# Nanobody replacements at the surface of a Rhodobacterales polyketide cyclase family protein

## The starting complex

The starting design is a 123-residue nanobody modelled against a Rhodobacterales protein of the polyketide cyclase / dehydrase and lipid transport family, possibly a single domain of it.

Target sequence: MKLSTREDIEAPIAYVYGRVSDFAGFERRALRQGIQVKRRSDTAPEVGTIWDIAFDFRGRARKVQAELTTLEVDQAIVVESQSDGLIAYTEIELIALSATRTRLIASFDLKAKTLTARLLLQSLKLAKTKLTKRFKARVLDYAETVEDDYRRGQ

Starting nanobody: EVQLLESGGGEVQPGGSLRLSCAASGFIFDIYEMSWYRQAPGKQREWVSIIYDDGNAYYAESVKGRFTISRDNAKNTLYLQMSSLRAEDTAVYYCARISFFFLGVYEEYARYWGQGTLVTVKP

Predicted starting complex, target first:
Amino acid sequence: MKLSTREDIEAPIAYVYGRVSDFAGFERRALRQGIQVKRRSDTAPEVGTIWDIAFDFRGRARKVQAELTTLEVDQAIVVESQSDGLIAYTEIELIALSATRTRLIASFDLKAKTLTARLLLQSLKLAKTKLTKRFKARVLDYAETVEDDYRRGQ
Amino acid sequence: EVQLLESGGGEVQPGGSLRLSCAASGFIFDIYEMSWYRQAPGKQREWVSIIYDDGNAYYAESVKGRFTISRDNAKNTLYLQMSSLRAEDTAVYYCARISFFFLGVYEEYARYWGQGTLVTVKP
Repeated sequence: MKLSTREDIEAPIAYVYGRVSDFAGFERRALRQGIQVKRRSDTAPEVGTIWDIAFDFRGRARKVQAELTTLEVDQAIVVESQSDGLIAYTEIELIALSATRTRLIASFDLKAKTLTARLLLQSLKLAKTKLTKRFKARVLDYAETVEDDYRRGQ
Repeated sequence: EVQLLESGGGEVQPGGSLRLSCAASGFIFDIYEMSWYRQAPGKQREWVSIIYDDGNAYYAESVKGRFTISRDNAKNTLYLQMSSLRAEDTAVYYCARISFFFLGVYEEYARYWGQGTLVTVKP
């Protein structure tokens, strides 16, 4: 199951890339929401960096392992996440439209590795319209935040 | 622009009740999880309750059975009904828009807190 959207951001590509690649900022924000996030290395994130993520969702403890698999300056970030036989590919692609305008293309591709996960994925496909609406709204909100922060001078 | 505005705080006696409201604007309210947090003087902000877009709700152990979170998606409003209030419930209460990834790592959060509403439970 693949979800995809795009947003145009009134900010330079280097600024937008700096925001989407701010993994330390992501870690801080997740911890404030009660999400446990632990990076397995003490070094700055690079391809191969793994995070162990734990949170409660609908009354159940959930664990996710995320791996940074692509990190291309001003171009692309890919994170592979896995939990209980599901694999998700989260991709951000950036395209400079001008010196002050960037296109952000976000995608989320969910695949099943086990029979149990395949049944769960079939359930999620029944809600695909709602999940798509939610994905697009969240990417739009994020893009607007990046644009607003740039406009304020950071 | 996302805005969250809490109201309904005040002074109350132990065992009393209050209903907090959070008026939301600037986003599609009905697709987001919404939460209440609180911060007592000198303490860290702590999670109180969450309500999902389908109306399912969950609570911190310290407030279970006394607090009820609800939402009115037509009015873009989040509520917290508090009863059997105790001195330990004295805090500034904040509503928050919550972002959860379904198996992803990028989240939008924390920037969308209200200013808070003070609840004081007098001894």

Numbering is sequential along each chain and follows no antibody scheme. CDR1 and CDR2 face a basic surface, where binder E33, D53 and D54 form salt bridges with target R58, K130, R134 and R138. In CDR3, binder R97 pairs with target D141, while F100 and Y109 rest against target F57 and Q33, respectively. All structures and binding effects here are computed predictions, not experimental findings. Each mutant is built from, and compared with, the best design so far, called the incumbent.

## CDR3 and the CDR1 glutamate

The CDR3 replacement E108R is predicted to impair binding. The glutamate lies against target T145, whereas the mutant cannot be placed reliably. Charge reversal near a basic surface may be responsible.

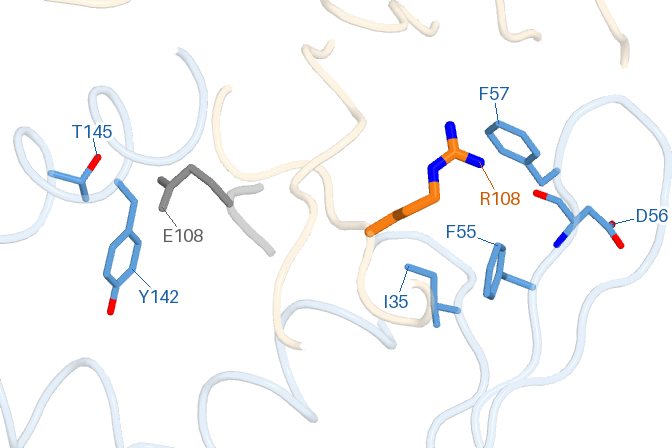
E108R laid onto the earlier pose, with the old side chain gray, the new one orange and target residues, including Y142 and T145, blue. These views use one predicted model apiece and draw its polar contacts as dashes; only those that persist from model to model count as bonds in the text.

Next door, E107L leaves predicted binding about the same and is not retained. A marginal contact with target R29 gives way to equally marginal ones with F26 and A30.

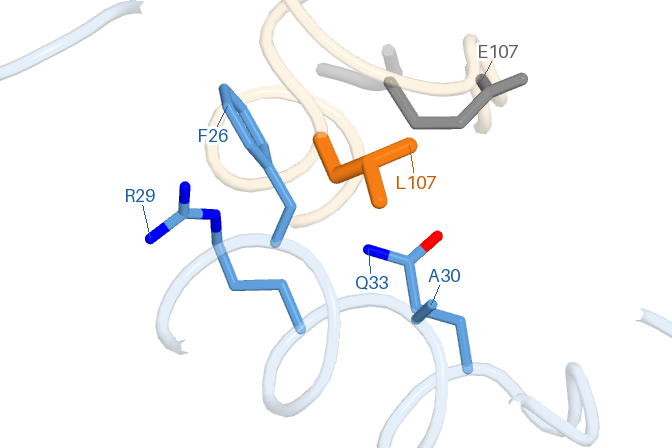
E107L with target F26, R29, A30 and Q33.

L103S, also in CDR3, is predicted to impair binding. The leucine only grazes target S81, yet the serine mutant has no dependable pose. So faint a contact does not explain the result.

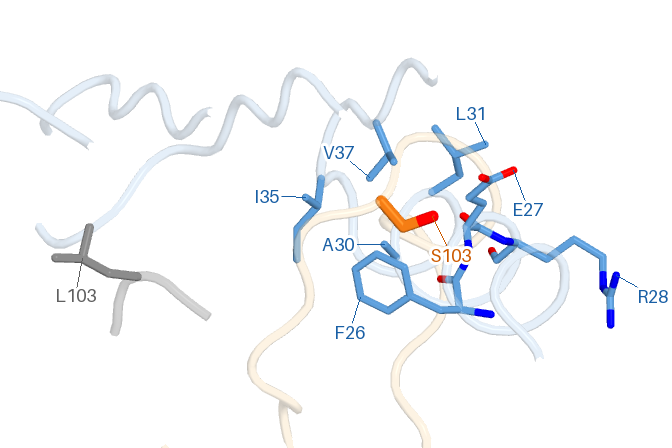
L103S laid onto the earlier pose, near target F26, A30, L31 and I35.

In CDR1, E33A is predicted to impair binding, so the starting design remains the incumbent. The glutamate bridges target R134 and R138, and without it the complex is uncertain. Alanine presumably leaves these arginines short of an acidic partner.

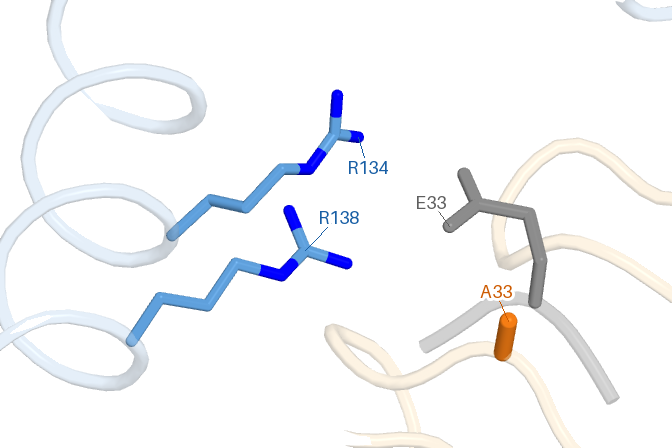
E33A with target R134 and R138.

## The basic patches and the CDR3 flanks

Together, I28D in CDR1 and N56D in CDR2 are predicted to improve binding, and both are carried forward. Glancing contacts become salt bridges, D28 with target K133 and D56 with target R58. In the shifted pose, binder I31 gains backbone hydrogen bonds to target R134 and R138, F101 meets target V139, and F100 leaves target F57. Charge complementarity is a likely cause, though neither replacement is isolated.

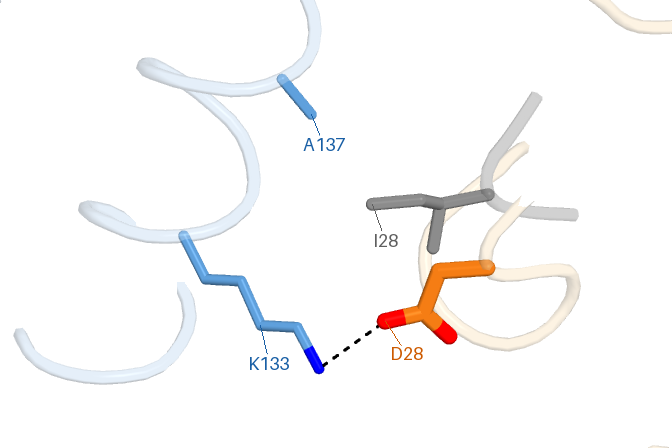
I28D with target K133 and A137.

Repeated on this incumbent, E107L again makes no clear difference to predicted binding and is set aside. The glutamate now has a salt bridge to target R29, which leucine trades for nonpolar contact with A30 and I35. The pose moves and binder F101 loses target V139, so gains and losses may cancel.

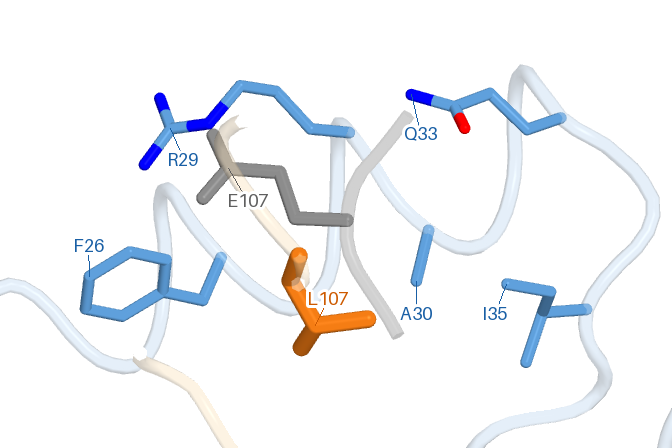
E107L with target F26, R29, A30 and I35.

The conservative CDR1 replacement I31V is predicted to improve binding and enters the incumbent. Valine keeps the backbone hydrogen bonds and touches target R134 as well as K133. As the pose adjusts, binder D30 gains a salt bridge to target K133, although F101 leaves target V139. The shorter side chain may let CDR1 sit more snugly on this helix.

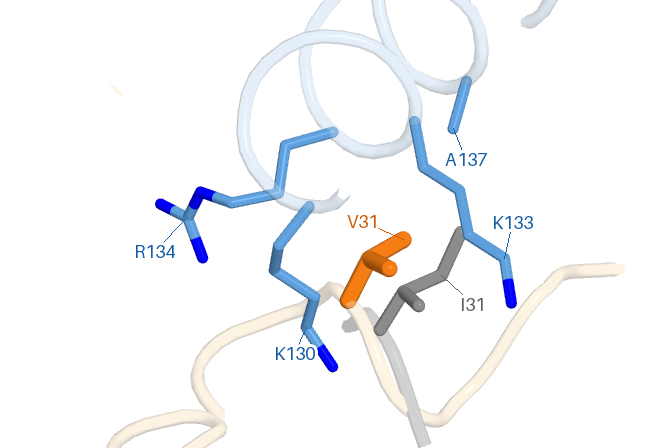
I31V with target K130, K133, R134 and A137.

Combining F101L with E107L in CDR3 is predicted to improve binding, and both are kept. Neither leucine holds a persistent contact, and the salt bridges from binder E107 to target R19 and R29 disappear. The benefit may come from a changed pose, which adds hydrogen bonds from the binder's L103 backbone to target S81 and from Y112 to target D141. E107L alone has little effect in earlier backgrounds, but its share here is unknown.

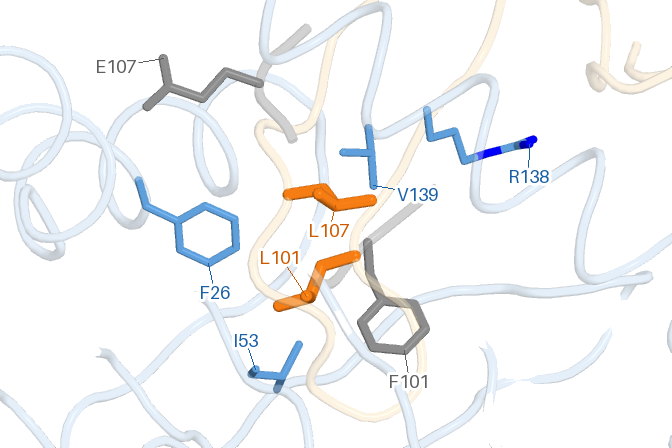
F101L and E107L, with the old binder laid onto the new pose, near target F26, I53, R138 and V139.

## Around target R58 and the K130–R138 helix

The mutant carrying D28E in CDR1 and Y52W in CDR2 is predicted to impair binding. E28 preserves the salt bridge to target K133. W52 still lies against target F57 and R58 but lacks the tyrosine's hydrogen bond to the R58 backbone. That loss may contribute, as may the separation of binder Y109 from target Q33 and of Y112 from target D141.

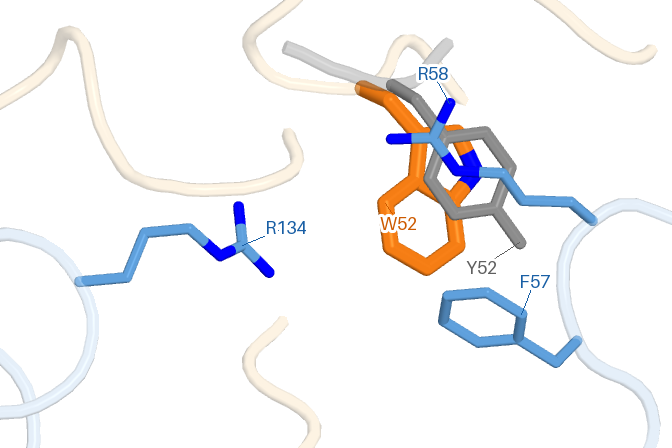
Y52W with target F57, R58 and R134.

Y32E in CDR1, paired with E108Q in CDR3, is predicted to impair binding severely. E32 gains a salt bridge to target R138, which Q108 also touches, but the tyrosine's packing and its hydrogen bond to the target A137 backbone vanish. Binder V31 and L103 also lose backbone hydrogen bonds, to target R138 and S81 respectively. An added ion pair apparently cannot offset the disruption.

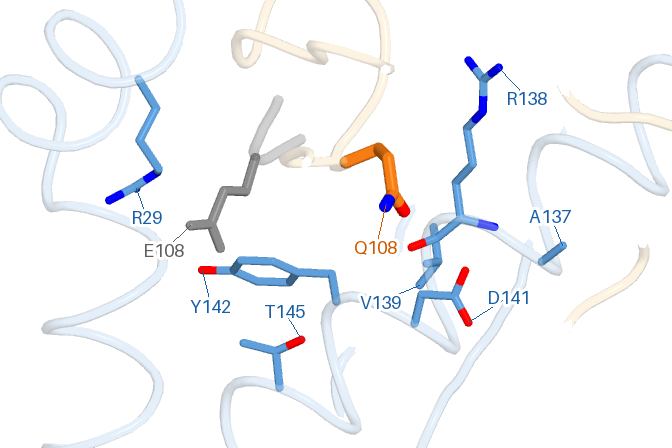
E108Q with target R138, D141, Y142 and T145.

D53N in CDR2 and V105N in CDR3 are jointly predicted to impair binding by a wide margin. Binder D53 forms salt bridges with target K130 and R134, whereas asparagine offers only a hydrogen bond to R134, and the pose shifts. Neither residue at binder position 105 makes lasting contact. Lost charge is a plausible cause, but a more polar CDR3 could also matter.

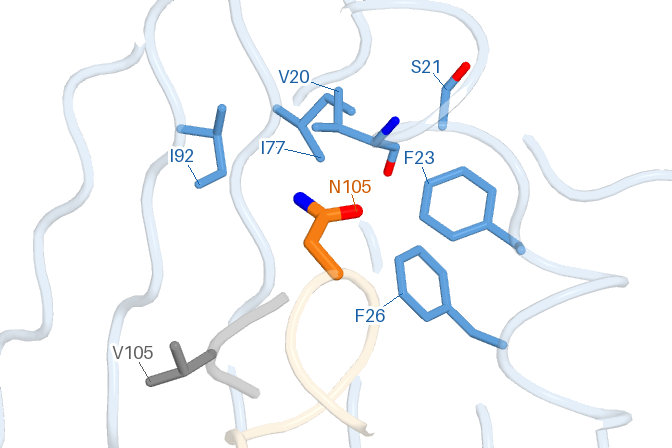
V105N, with the old binder laid onto the new pose, near target V20, F23, F26, I77 and I92.

Y52A in CDR2 with I98W in CDR3 is also predicted to impair binding greatly. No reliable pose emerges. Alanine removes the ring that rests on target F57 and R58, while tryptophan adds bulk at a position with no stable target contact and might distort the loop.

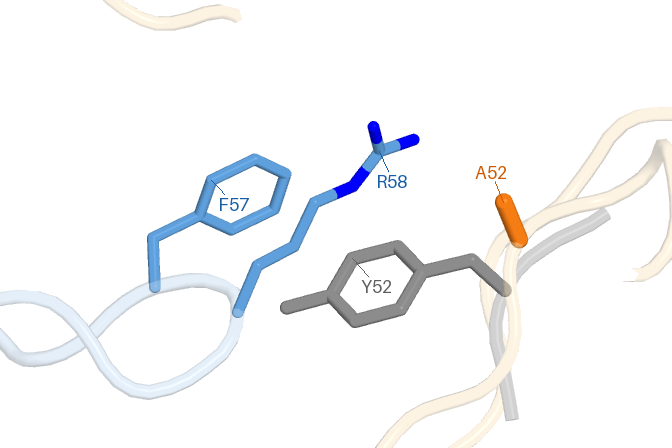
Y52A with target F57 and R58.

The binder replacements Y58Q in CDR2 and R111Y in CDR3 are predicted to impair binding, again leaving the incumbent unchanged. Glutamine still touches target R58 but loses the hydrogen bond to its backbone and the contact with G59. Y111 merely brushes target D149 and R152. The hydrogen bonds from binder L103 and Y112 also lapse, with seemingly little compensation.

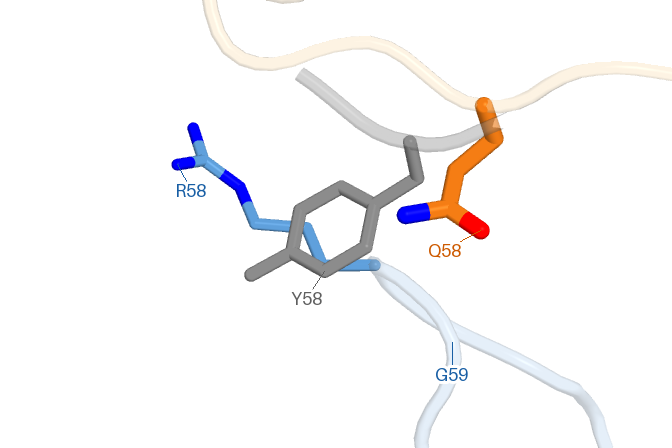
Binder Y58Q with target R58 and G59.

## The target's sheet and neighboring helices

Y58L in CDR2, combined with Y106F in CDR3, is predicted to improve binding, and this mutant becomes the incumbent. Binder Y106 has no consistent contact, but in the new pose F106 nestles among target V20, I77, V79, T90 and I92, mostly strand residues. Removing the hydroxyl plausibly eases burial in this largely nonpolar site, although the two replacements are not separated. Binder L58 still touches target R58, while positions 52 and 58 both give up their hydrogen bonds to its backbone.

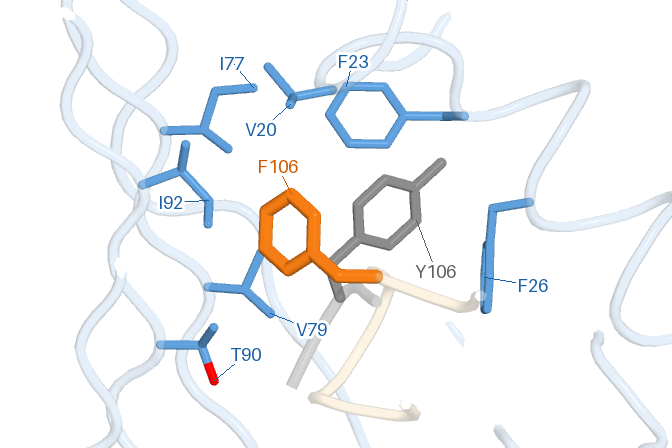
Y106F with target V20, I77, V79, T90 and I92.

The adjacent replacement V105G is predicted to impair binding. Valine now sits against target F23, F26 and W51, whereas glycine only skims the site. Binder F102 also moves from target F26 and I35 to V64. Lost hydrophobic contact and a more flexible loop are both reasonable explanations.

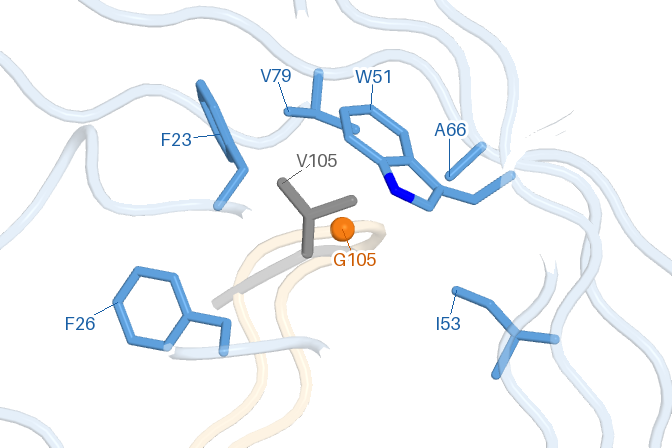
V105G with target F23, F26, W51 and I53.

V31E in CDR1 and F100Q in CDR3 together are predicted to impair binding sharply. E31 forms salt bridges with target K130 and K133, but its backbone hydrogen bond to R134 is lost, as is the bridge from binder D30 to target K133. Q100 lacks the phenylalanine's contact with target I35 and its backbone hydrogen bond to R138. The new acid may compete with D30 while CDR3 loses an anchor.

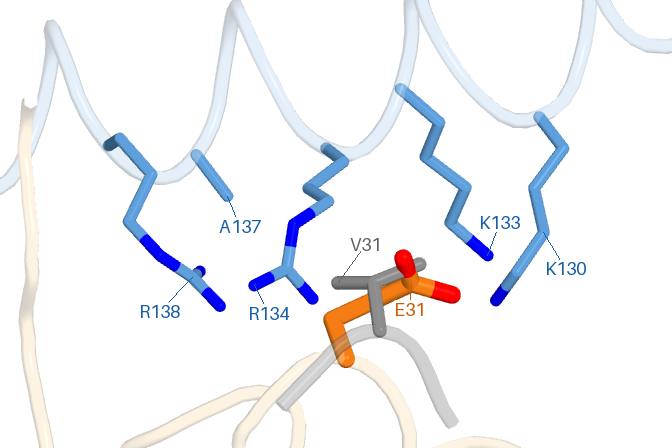
V31E with target K130, K133, R134 and R138.

Within CDR2, D53P plus the reversion L58Y is predicted to impair binding. Tyrosine recovers its hydrogen bond to the target R58 backbone, but proline only leans on target R134. The loss of the aspartate's salt bridges to target R58, K130 and R134 probably outweighs the recovery.

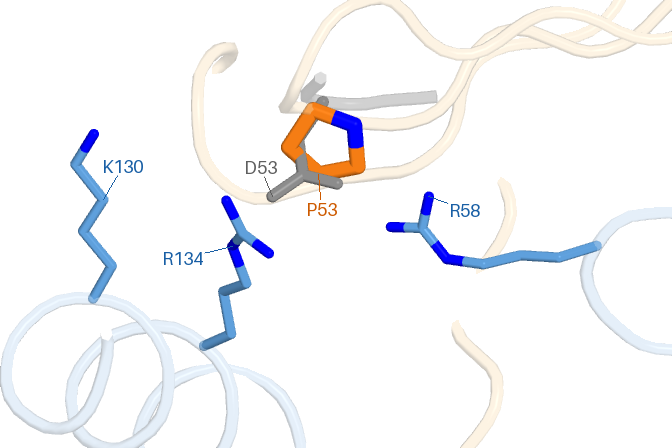
D53P with target R58, K130 and R134.

## The final complex and the target's preferences

The best design carries I28D, I31V, N56D, Y58L, F101L, Y106F and E107L. Together these are predicted to improve binding greatly over the start, with a confidently modelled interface.

Final nanobody: EVQLLESGGGEVQPGGSLRLSCAASGFDFDVYEMSWYRQAPGKQREWVSIIYDDGDALYAESVKGRFTISRDNAKNTLYLQMSSLRAEDTAVYYCARISFLFLGVFLEYARYWGQGTLVTVKP

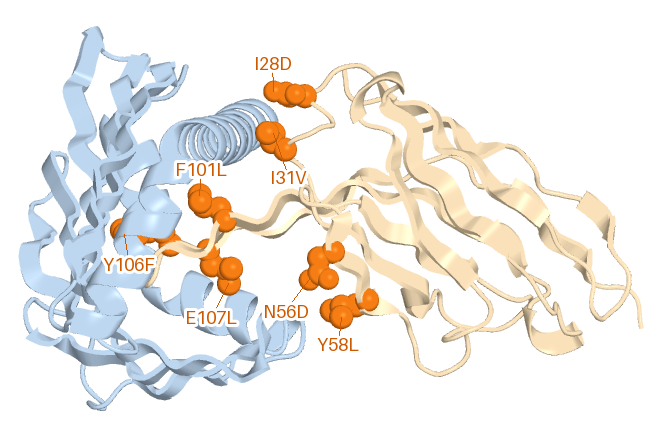
The final complex, with the target pale blue, the binder pale orange and side chains that differ from the start as orange spheres.

The predictions favor acidic side chains in CDR1 and CDR2. Binder D28 and D30 pair with target K133, E33 with target R134 and R138, D54 and D56 with target R58, and D53 with target R58, K130 and R134. A compact valine suits binder position 31, and leucine is accommodated at 58. Tyrosines at 32 and 52 appear worth keeping, though that evidence comes from double replacements.

In CDR3, the predictions favor hydrophobic side chains at positions 100–103 and 105–107, with R97 and S99 holding target D141. Binder V105 meets the target's aromatic F23, F26 and W51, and F106 reaches the sheet around target I77, V79 and I92. They disfavor removing the acid at binder position 33 and probably 53, reversing the charge at 108, and placing small or polar residues at 103 and 105. Extra negative charge is no guarantee either: the mutants with glutamate at 31 or 32 gain salt bridges yet are predicted to bind far worse.